# Designing a minibinder against a putative thioredoxin from Pseudomonadota

Target, a putative thioredoxin from Pseudomonadota: MKSVLYLIVSVLLLACADQQGAQPPSRLEELRGHWVVINYWAQWCKPCIEEIPELNALDRTYDQVTVLGVNFDGATGQELAQQQQQLGVAFATLEADPSEDLGIPRPVVLPTTLIVSPDGELTQTLVGPQTLESLALATRQTTGGNTE

Starting minibinder: GEEVYEFDELSDELKELAKEALKEFREEVKEFLKQFNIPPSVKNFMVPGLAVIEDKNGNKFLLKLFAEVEPDPDYPGYYVPVGVGIRRIVKLPQ

In silico complex, binder last:
């Protein structure tokens, strides 16, 4: 008989959908006026785990910045809460993936961090672990040294 | 739910197919990294993947894979997979 290997590398994008419209306000719409930092993470992702303290610090330090997580594996409820506790995640996590609302394909590498302006526009997509300094700069909480 | 397996619970046939899937995934990640525009300052990141394997009886299993990726020490600005693994094995319904 035959044994069959089907390899599917989920690094592809998808069809976009036009989802702007008269839907109920999303969590992102409720945060207009704030910089929103959306961090995709998973418990098996070592560099995600290493950056969590930097994201916690960002969320705590700047009143105009809100950090939101997205669990790449789709964990919700008690499972999500247990992962957050184990990894020390101190910021809220979205249960719905916001990539479609932002007009981009779902991120395909981890960690991926999306920077959303107070006007609701995606201004940066950052791949790999970030620091408090890089995130503060990306959310315009500090200046990058125009004079340097 | 899901009917989850550990690697050691797989038949010898399925273990060999899973090892082949990891080798192919590593090569596909190499190709992905050539096309993915990654800033040179990125230290390391992970690439998830999926594979389906099927034994001779038609039983299918979903492999949830990952690759560990780091900067290529020989070619600044480029990235290479330095490890691959299976994070979950799920038997698919008939």
């Amino acid at each position: 008989m035959k044994s069959v290997l089907y390899l599917i590398v989920s690094v592809l994008l998808l069809a976009c959908a036009d989802q702007q419209g008269a839907q109920p306000p999303s969590r992102l719409e409720e945060l207009r006026g704030h910089w929103v930092v959306i961090n995709y993470w998973a418990q098996w992702c070592k560099p995600c785990i290493e950056e969590i303290p930097e994201l916690n610090a960002l969320d705590r330090t700047y009143d105009q910045v809100t950090v939101l997580g997205v669990n790449f594996d789709g964990a919700t409820g008690q499972e999500l809460a247990q992962q957050q506790q184990q990894l020390g995640v101190a910021f809220a996590t979205l249960e719905a993936d916001p990539s479609e609302d932002l007009g981009i394909p779902r991120p395909v590498v981890l960690p991926t961090t999306l920077i959303v302006s107070p006007d609701g526009e995606l201004t940066q997509t950052l791949v790999g672990p970030q620091t408090l300094e890089s995130l503060a700069l990306a959310t315009r909480q500090t200046t990058g040294g125009n004079t340097e | 739910g899901e009917e989850v397996y550990e690697f050691d619970e797989l038949s010898d046939e399925l273990k060999e197919l899973a090892k082949e899937a990891l080798k192919e995934f590593r090569e596909e990640v190499k190709e992905f990294l050539k096309q993915f525009n990654i800033p040179p300052s990125v230290k390391n990141f992970m690439v998830p993947g999926l594979a389906v394997i099927e034994d001779k009886n038609g039983n299918k299993f979903l492999l949830k894979l990952f690759a560990e990726v780091e900067p290529d020490p020989d070619y600044p600005g480029y990235y290479v997979p330095v490890g691959v693994g299976i994070r979950r094995i799920v038997k698919l319904p008939q």

All structures and outcomes here were computed, and none was measured in an experiment.

## L17Y/L65W

The first design, L17Y/L65W, was a predicted step back from the starting binder. L17, in the binder's first helix, had rested against the target's S3, and tyrosine did not keep that contact. Position 65, in the third strand, had no lasting contact as leucine or tryptophan. The binder's E13 also let go of target S3, including its hydrogen bond, and binder E28 left target V9. Either larger ring might have been awkward to accommodate, but their effects could not be separated. The starting binder remained the current lead.

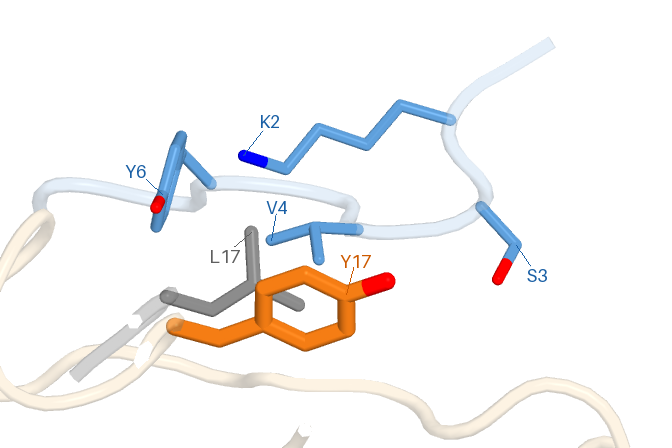
L17Y near target K2, S3, V4 and Y6, with the old side chain in gray, the new one in orange and target residues in blue. These views use one predicted model apiece and draw its polar contacts as dashes; the text goes by what most predictions agree on, which may be fewer bonds.

## L17M/F66R

L17M/F66R seemed inconsequential for predicted binding and was not kept. Methionine at 17 lost target S3, while arginine at 66, in the third strand, lay against target W44 as phenylalanine had. That is plausible chemistry, since arginine's flat, charged end can stack on an aromatic ring. The binder's E13 and E28 lost the same contacts as in the previous design, which suggested that those losses alone did not explain the earlier decline.

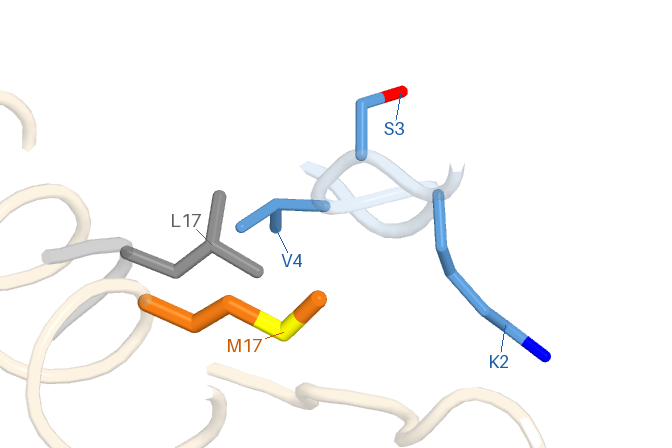
L17M near target K2, S3 and V4.

## V47W

The bottom line on V47W was much poorer predicted binding. V47, in the binder's second strand, had nestled against target V11. With tryptophan there, the complex could not be modelled reliably, so no new contacts could be read. The large ring may have crowded the space or disturbed the strand, which also carried the interface residues F45, M46 and P48. Valine stayed.

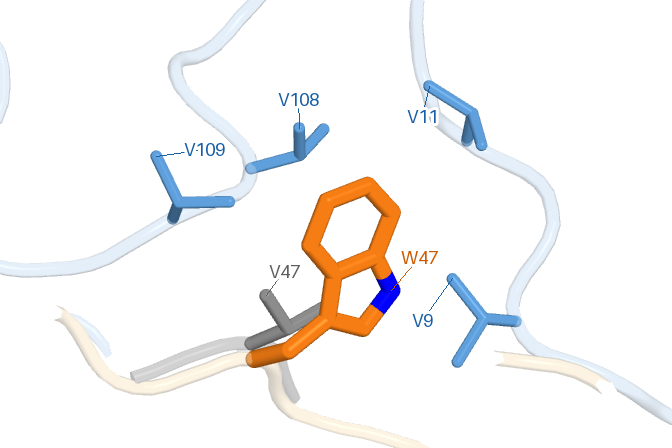
V47W with target V9, V11, V108 and V109.

## I38V/G58P

With I38V/G58P, the binder was expected to bind more tightly. Both positions lay in loops, and neither held a lasting contact with the target before or after. The binder settled into a different position, with its E13 and L17 leaving target S3. Proline can stiffen a loop and valine is a little smaller than isoleucine, so an indirect effect was possible, but the contacts did not explain the gain. This design became the current lead.

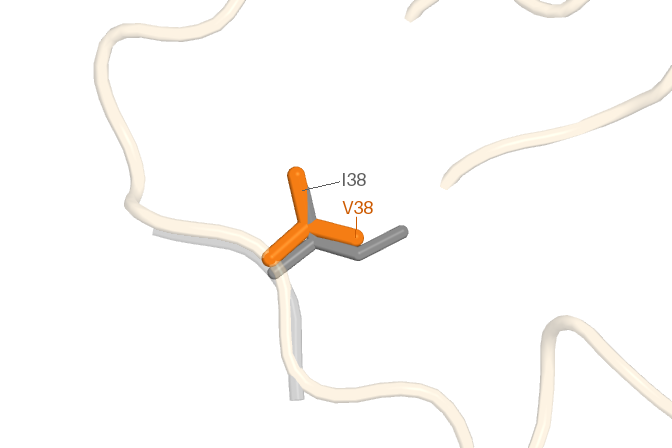
I38V, with no target residue close enough to be drawn.

## F45V

F45V was a large predicted regression from the current lead. F45, in the binder's second strand, had spanned the target's V109 and V127. Valine reached only V109, and the binder moved on the target. The likely reading was that the phenyl ring covered a hydrophobic patch too wide for a short side chain to cover alone. The substitution was dropped.

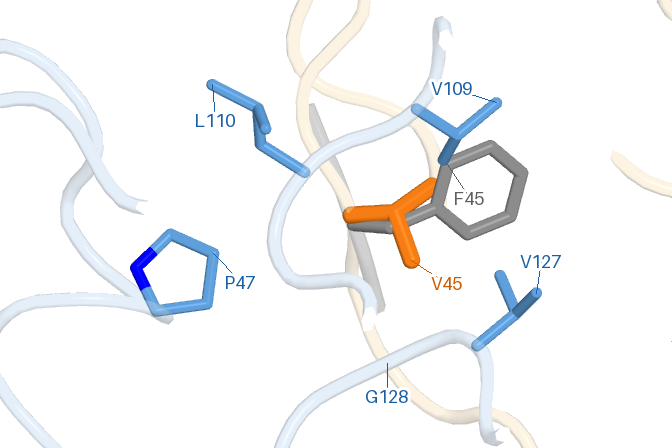
F45V with target V109, L110 and V127, the old binder overlaid on the new pose.

## F36A/F45V

Placed in the current lead, F36A/F45V appeared strongly unfavorable to predicted binding. F36, in a binder loop, had shared target V109 and V127 with F45. With both rings gone, no trustworthy arrangement of the complex emerged. Stripping so much hydrophobic surface from one patch was a plausible cause, although F45V had been very costly by itself and the share due to F36A was unclear. Neither substitution was kept.

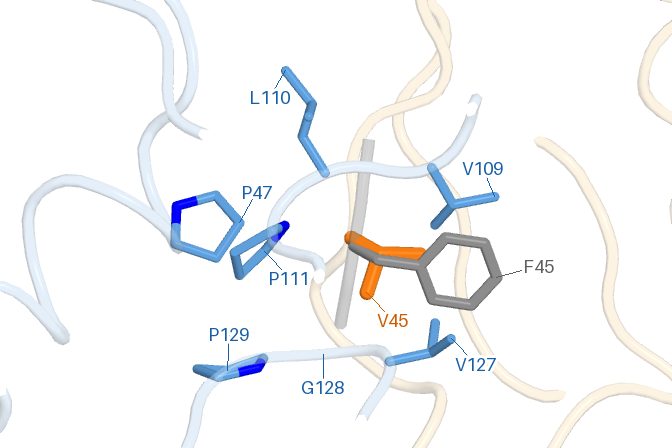
F45V, from the F36A/F45V design, with target V109, L110, V127 and G128.

## D8E/R87Y

For D8E/R87Y, the prediction came down to improved binding. R87, in the binder's fourth strand, had lain against target W44 and formed a salt bridge with target D73. Tyrosine kept the W44 contact, pressed against D73 and made a hydrogen bond to it. A ring with a hydroxyl is a natural match for an aromatic residue beside a carboxylate.

Loop position 8 stayed clear of the target as either aspartate or glutamate. R87Y was therefore the likelier contributor, though it was not tested alone. Both substitutions entered the current lead.

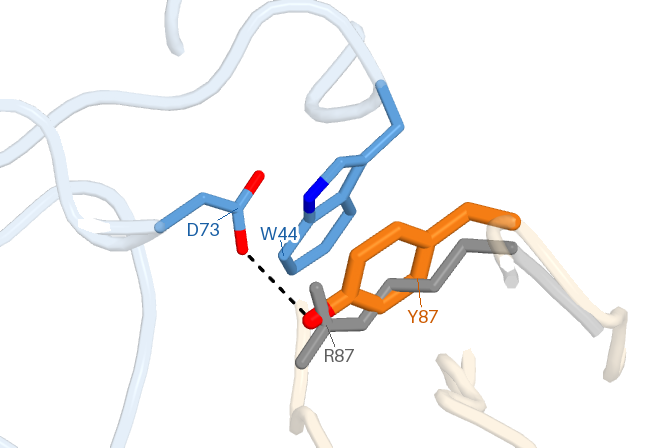
R87Y with target W44 and D73.

## M46N/P93K

The binder carrying M46N/P93K was expected to bind far less tightly. M46, in the second strand, had sat against target W44, C45 and P47 and made a backbone hydrogen bond with target L110. Asparagine preserved all of this, and position 93, near the binder's C-terminus, had no lasting contact either way.

The contacts thus offered no explanation. One possibility was that a short, polar amide was a poor replacement for methionine on this largely nonpolar surface, but an effect of P93K could not be excluded. The pair was discarded.

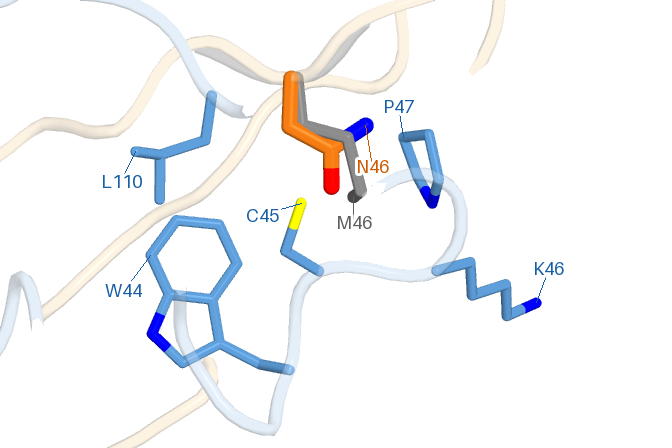
M46N with target W44, C45, P47 and L110, the old binder overlaid on the new pose.

## P71K

P71K registered as a predicted improvement on the current lead. Neither proline nor lysine at this position in the binder's third strand made lasting contact with the target, so the contacts did not account for it. Proline lacks a backbone amide hydrogen and often fits poorly in strands, and replacing it may have helped the binder's own sheet. P71K was carried forward.

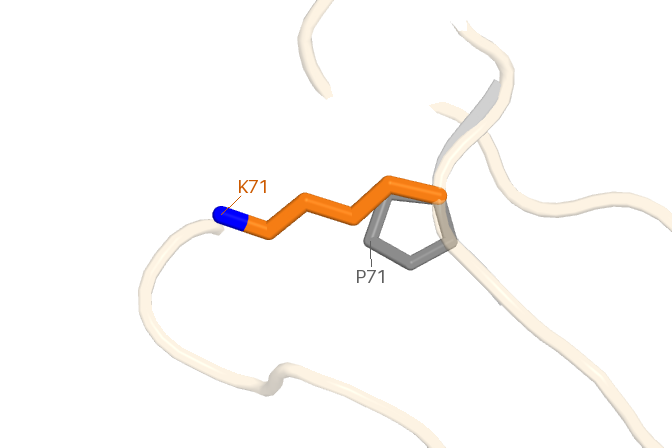
P71K, with no target residue near enough to be shown.

## F32Y/F66M

F32Y/F66M looked unfavorable to binding in the prediction. F32, in the binder's first helix, had fitted against target V108 and V109, whereas tyrosine only grazed them. Methionine at 66 still met target W44, and binder N44 picked up target P47. A hydroxyl may have been unwelcome beside the valines, although F66M could also have contributed. The current lead stood.

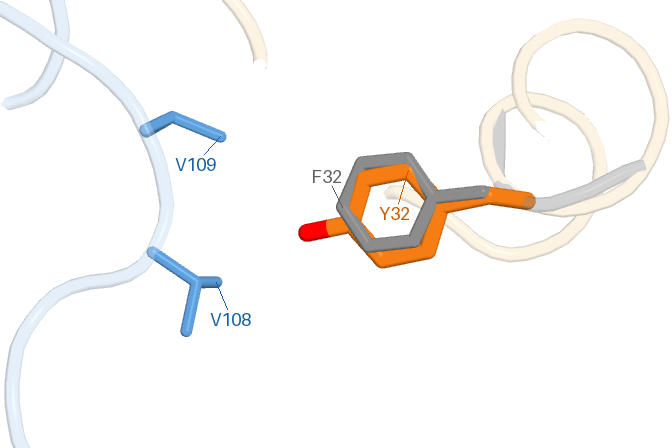
F32Y with target V108 and V109, the old binder overlaid on the new pose.

## F45Y/R88G

The upshot of F45Y/R88G was essentially unchanged predicted binding. Tyrosine at 45 reached both target V109 and V127, suggesting that this site could take a hydroxyl as long as the ring remained. R88, in the fourth strand, had only brushed target E79, and glycine gave that up. Elsewhere, binder V38 gained target V127, while binder Y87 lost its close fit against target D73. The design was not adopted.

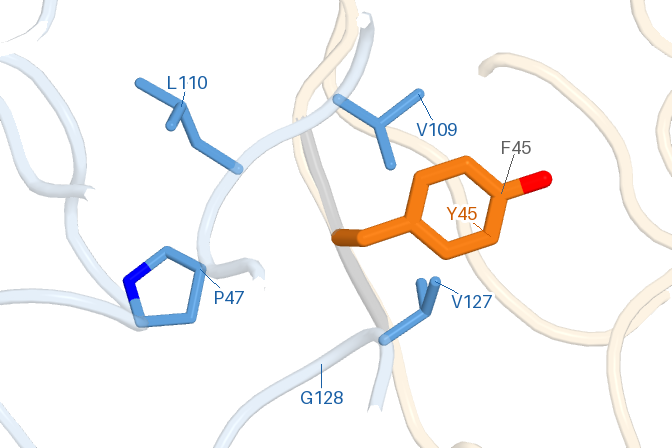
F45Y with target V109, L110 and V127, the old binder overlaid on the new pose.

## Y87L

With Y87L, weaker binding was expected. Leucine still touched target W44, but it lost both the close fit and the hydrogen bond that tyrosine had with target D73. Because this substitution came alone, it showed that the prediction preferred tyrosine here, probably because a purely hydrocarbon side chain had nothing to offer the carboxylate. Y87 was retained.

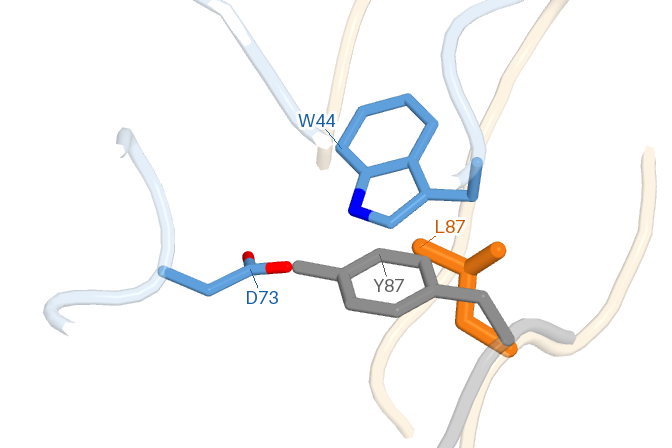
Y87L with target W44 and D73.

## F32L/F45M

F32L/F45M fell far behind the current lead in predicted binding. Leucine at 32 lost target V108 and V109, and methionine at 45 held target V109 but not V127. The binder shifted, and its V42 moved from target V127 to G128. Both replacements were hydrophobic, which suggested that size and shape also mattered on this patch, though the loss could not be divided between them. Both phenylalanines stayed.

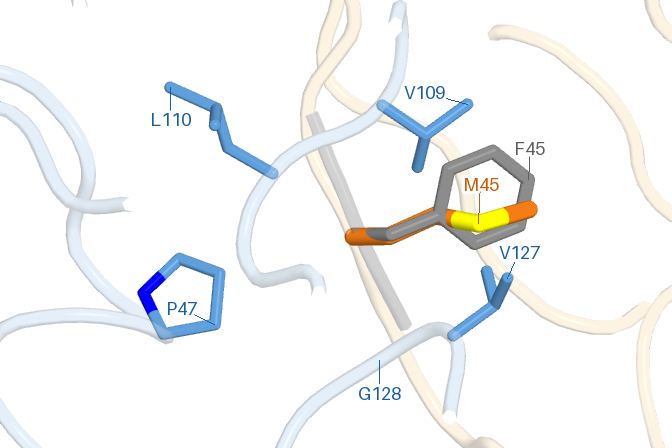
F45M, from the F32L/F45M design, with target V109, L110, V127 and G128.

## F36V/R88K

F36V/R88K appeared to work against predicted binding. In the current lead, F36 touched target V109, and valine did not reach it. Lysine at 88 lost arginine's faint contact with target E79. As the binder repositioned, its F45 came off target V127 and its V38 moved onto that residue. Since removing R88 had been tolerated in F45Y/R88G, the missing ring at 36 was the likelier cause. The pair was not kept.

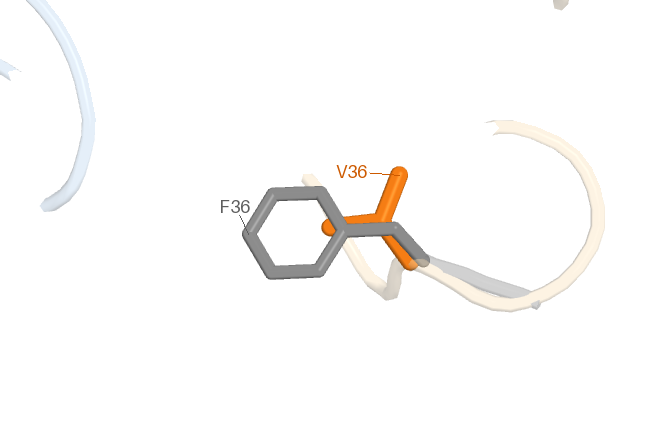
F36V, with the old binder overlaid on the new pose and no target residue close enough to be drawn.

## F45V/R88Y

On balance, F45V/R88Y left predicted binding about where it was. Valine at 45 again reached target V109 but not V127, and tyrosine at 88 made no lasting contact. The binder shifted so that its P39 met target V127, its V42 moved from V127 to G128, and its N44 met target P47.

These contacts may have compensated for the ring whose removal had been so costly earlier. R88Y could not be given the credit, because the current lead had also gained D8E/R87Y and P71K since then. The design was not carried forward.

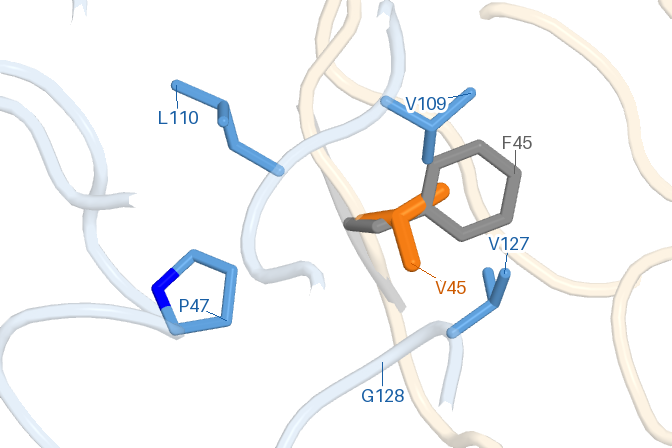
F45V, from the F45V/R88Y design, with target P47, V109, V127 and G128, the old binder overlaid on the new pose.

## What this target wants from a binder

The best design overall was I38V/G58P/D8E/R87Y/P71K. It had a confidently modelled interface and was predicted to bind far better than the starting binder.

Final sequence: GEEVYEFEELSDELKELAKEALKEFREEVKEFLKQFNVPPSVKNFMVPGLAVIEDKNPNKFLLKLFAEVEKDPDYPGYYVPVGVGIYRIVKLPQ

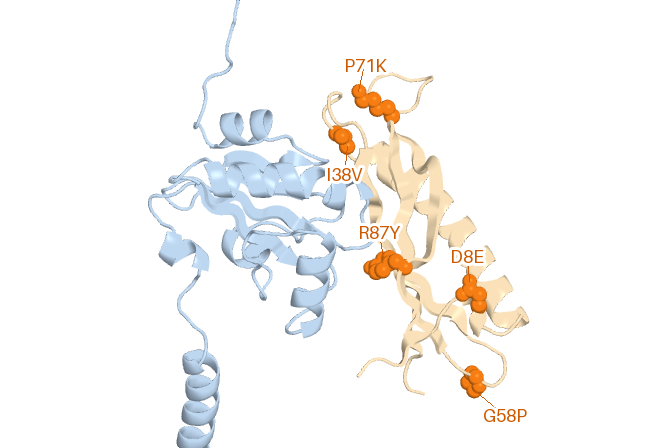
The final complex, with the target in pale blue, the binder in pale orange and side chains that differ from the start as orange spheres.

The predictions favored broad hydrophobic cover of the target's V108, V109 and V127, supplied by the binder's F32, F36, V42 and F45. Phenylalanine was preferred at 32 and 36, though the alternatives were tested only in pairs. Position 45 accepted phenylalanine or tyrosine, and valine was tolerated only in a design where other contacts rearranged.

Around target W44, the predictions favored keeping binder M46, which also met target C45 and P47 and bonded through its backbone to target L110. Binder P48, never varied, touched target W44 and F72. Position 66 kept its W44 contact as phenylalanine, arginine or methionine, while 87 did best as tyrosine, pairing a ring for W44 with a hydrogen bond to target D73. Contacts with target S3 appeared dispensable, and some gains came from positions that did not touch the target.

The changes to avoid, by these predictions, were shrinking the rings over the valine patch, putting tryptophan at binder position 47, leaving target D73 without a polar partner at 87 and, less certainly, making position 46 short and polar.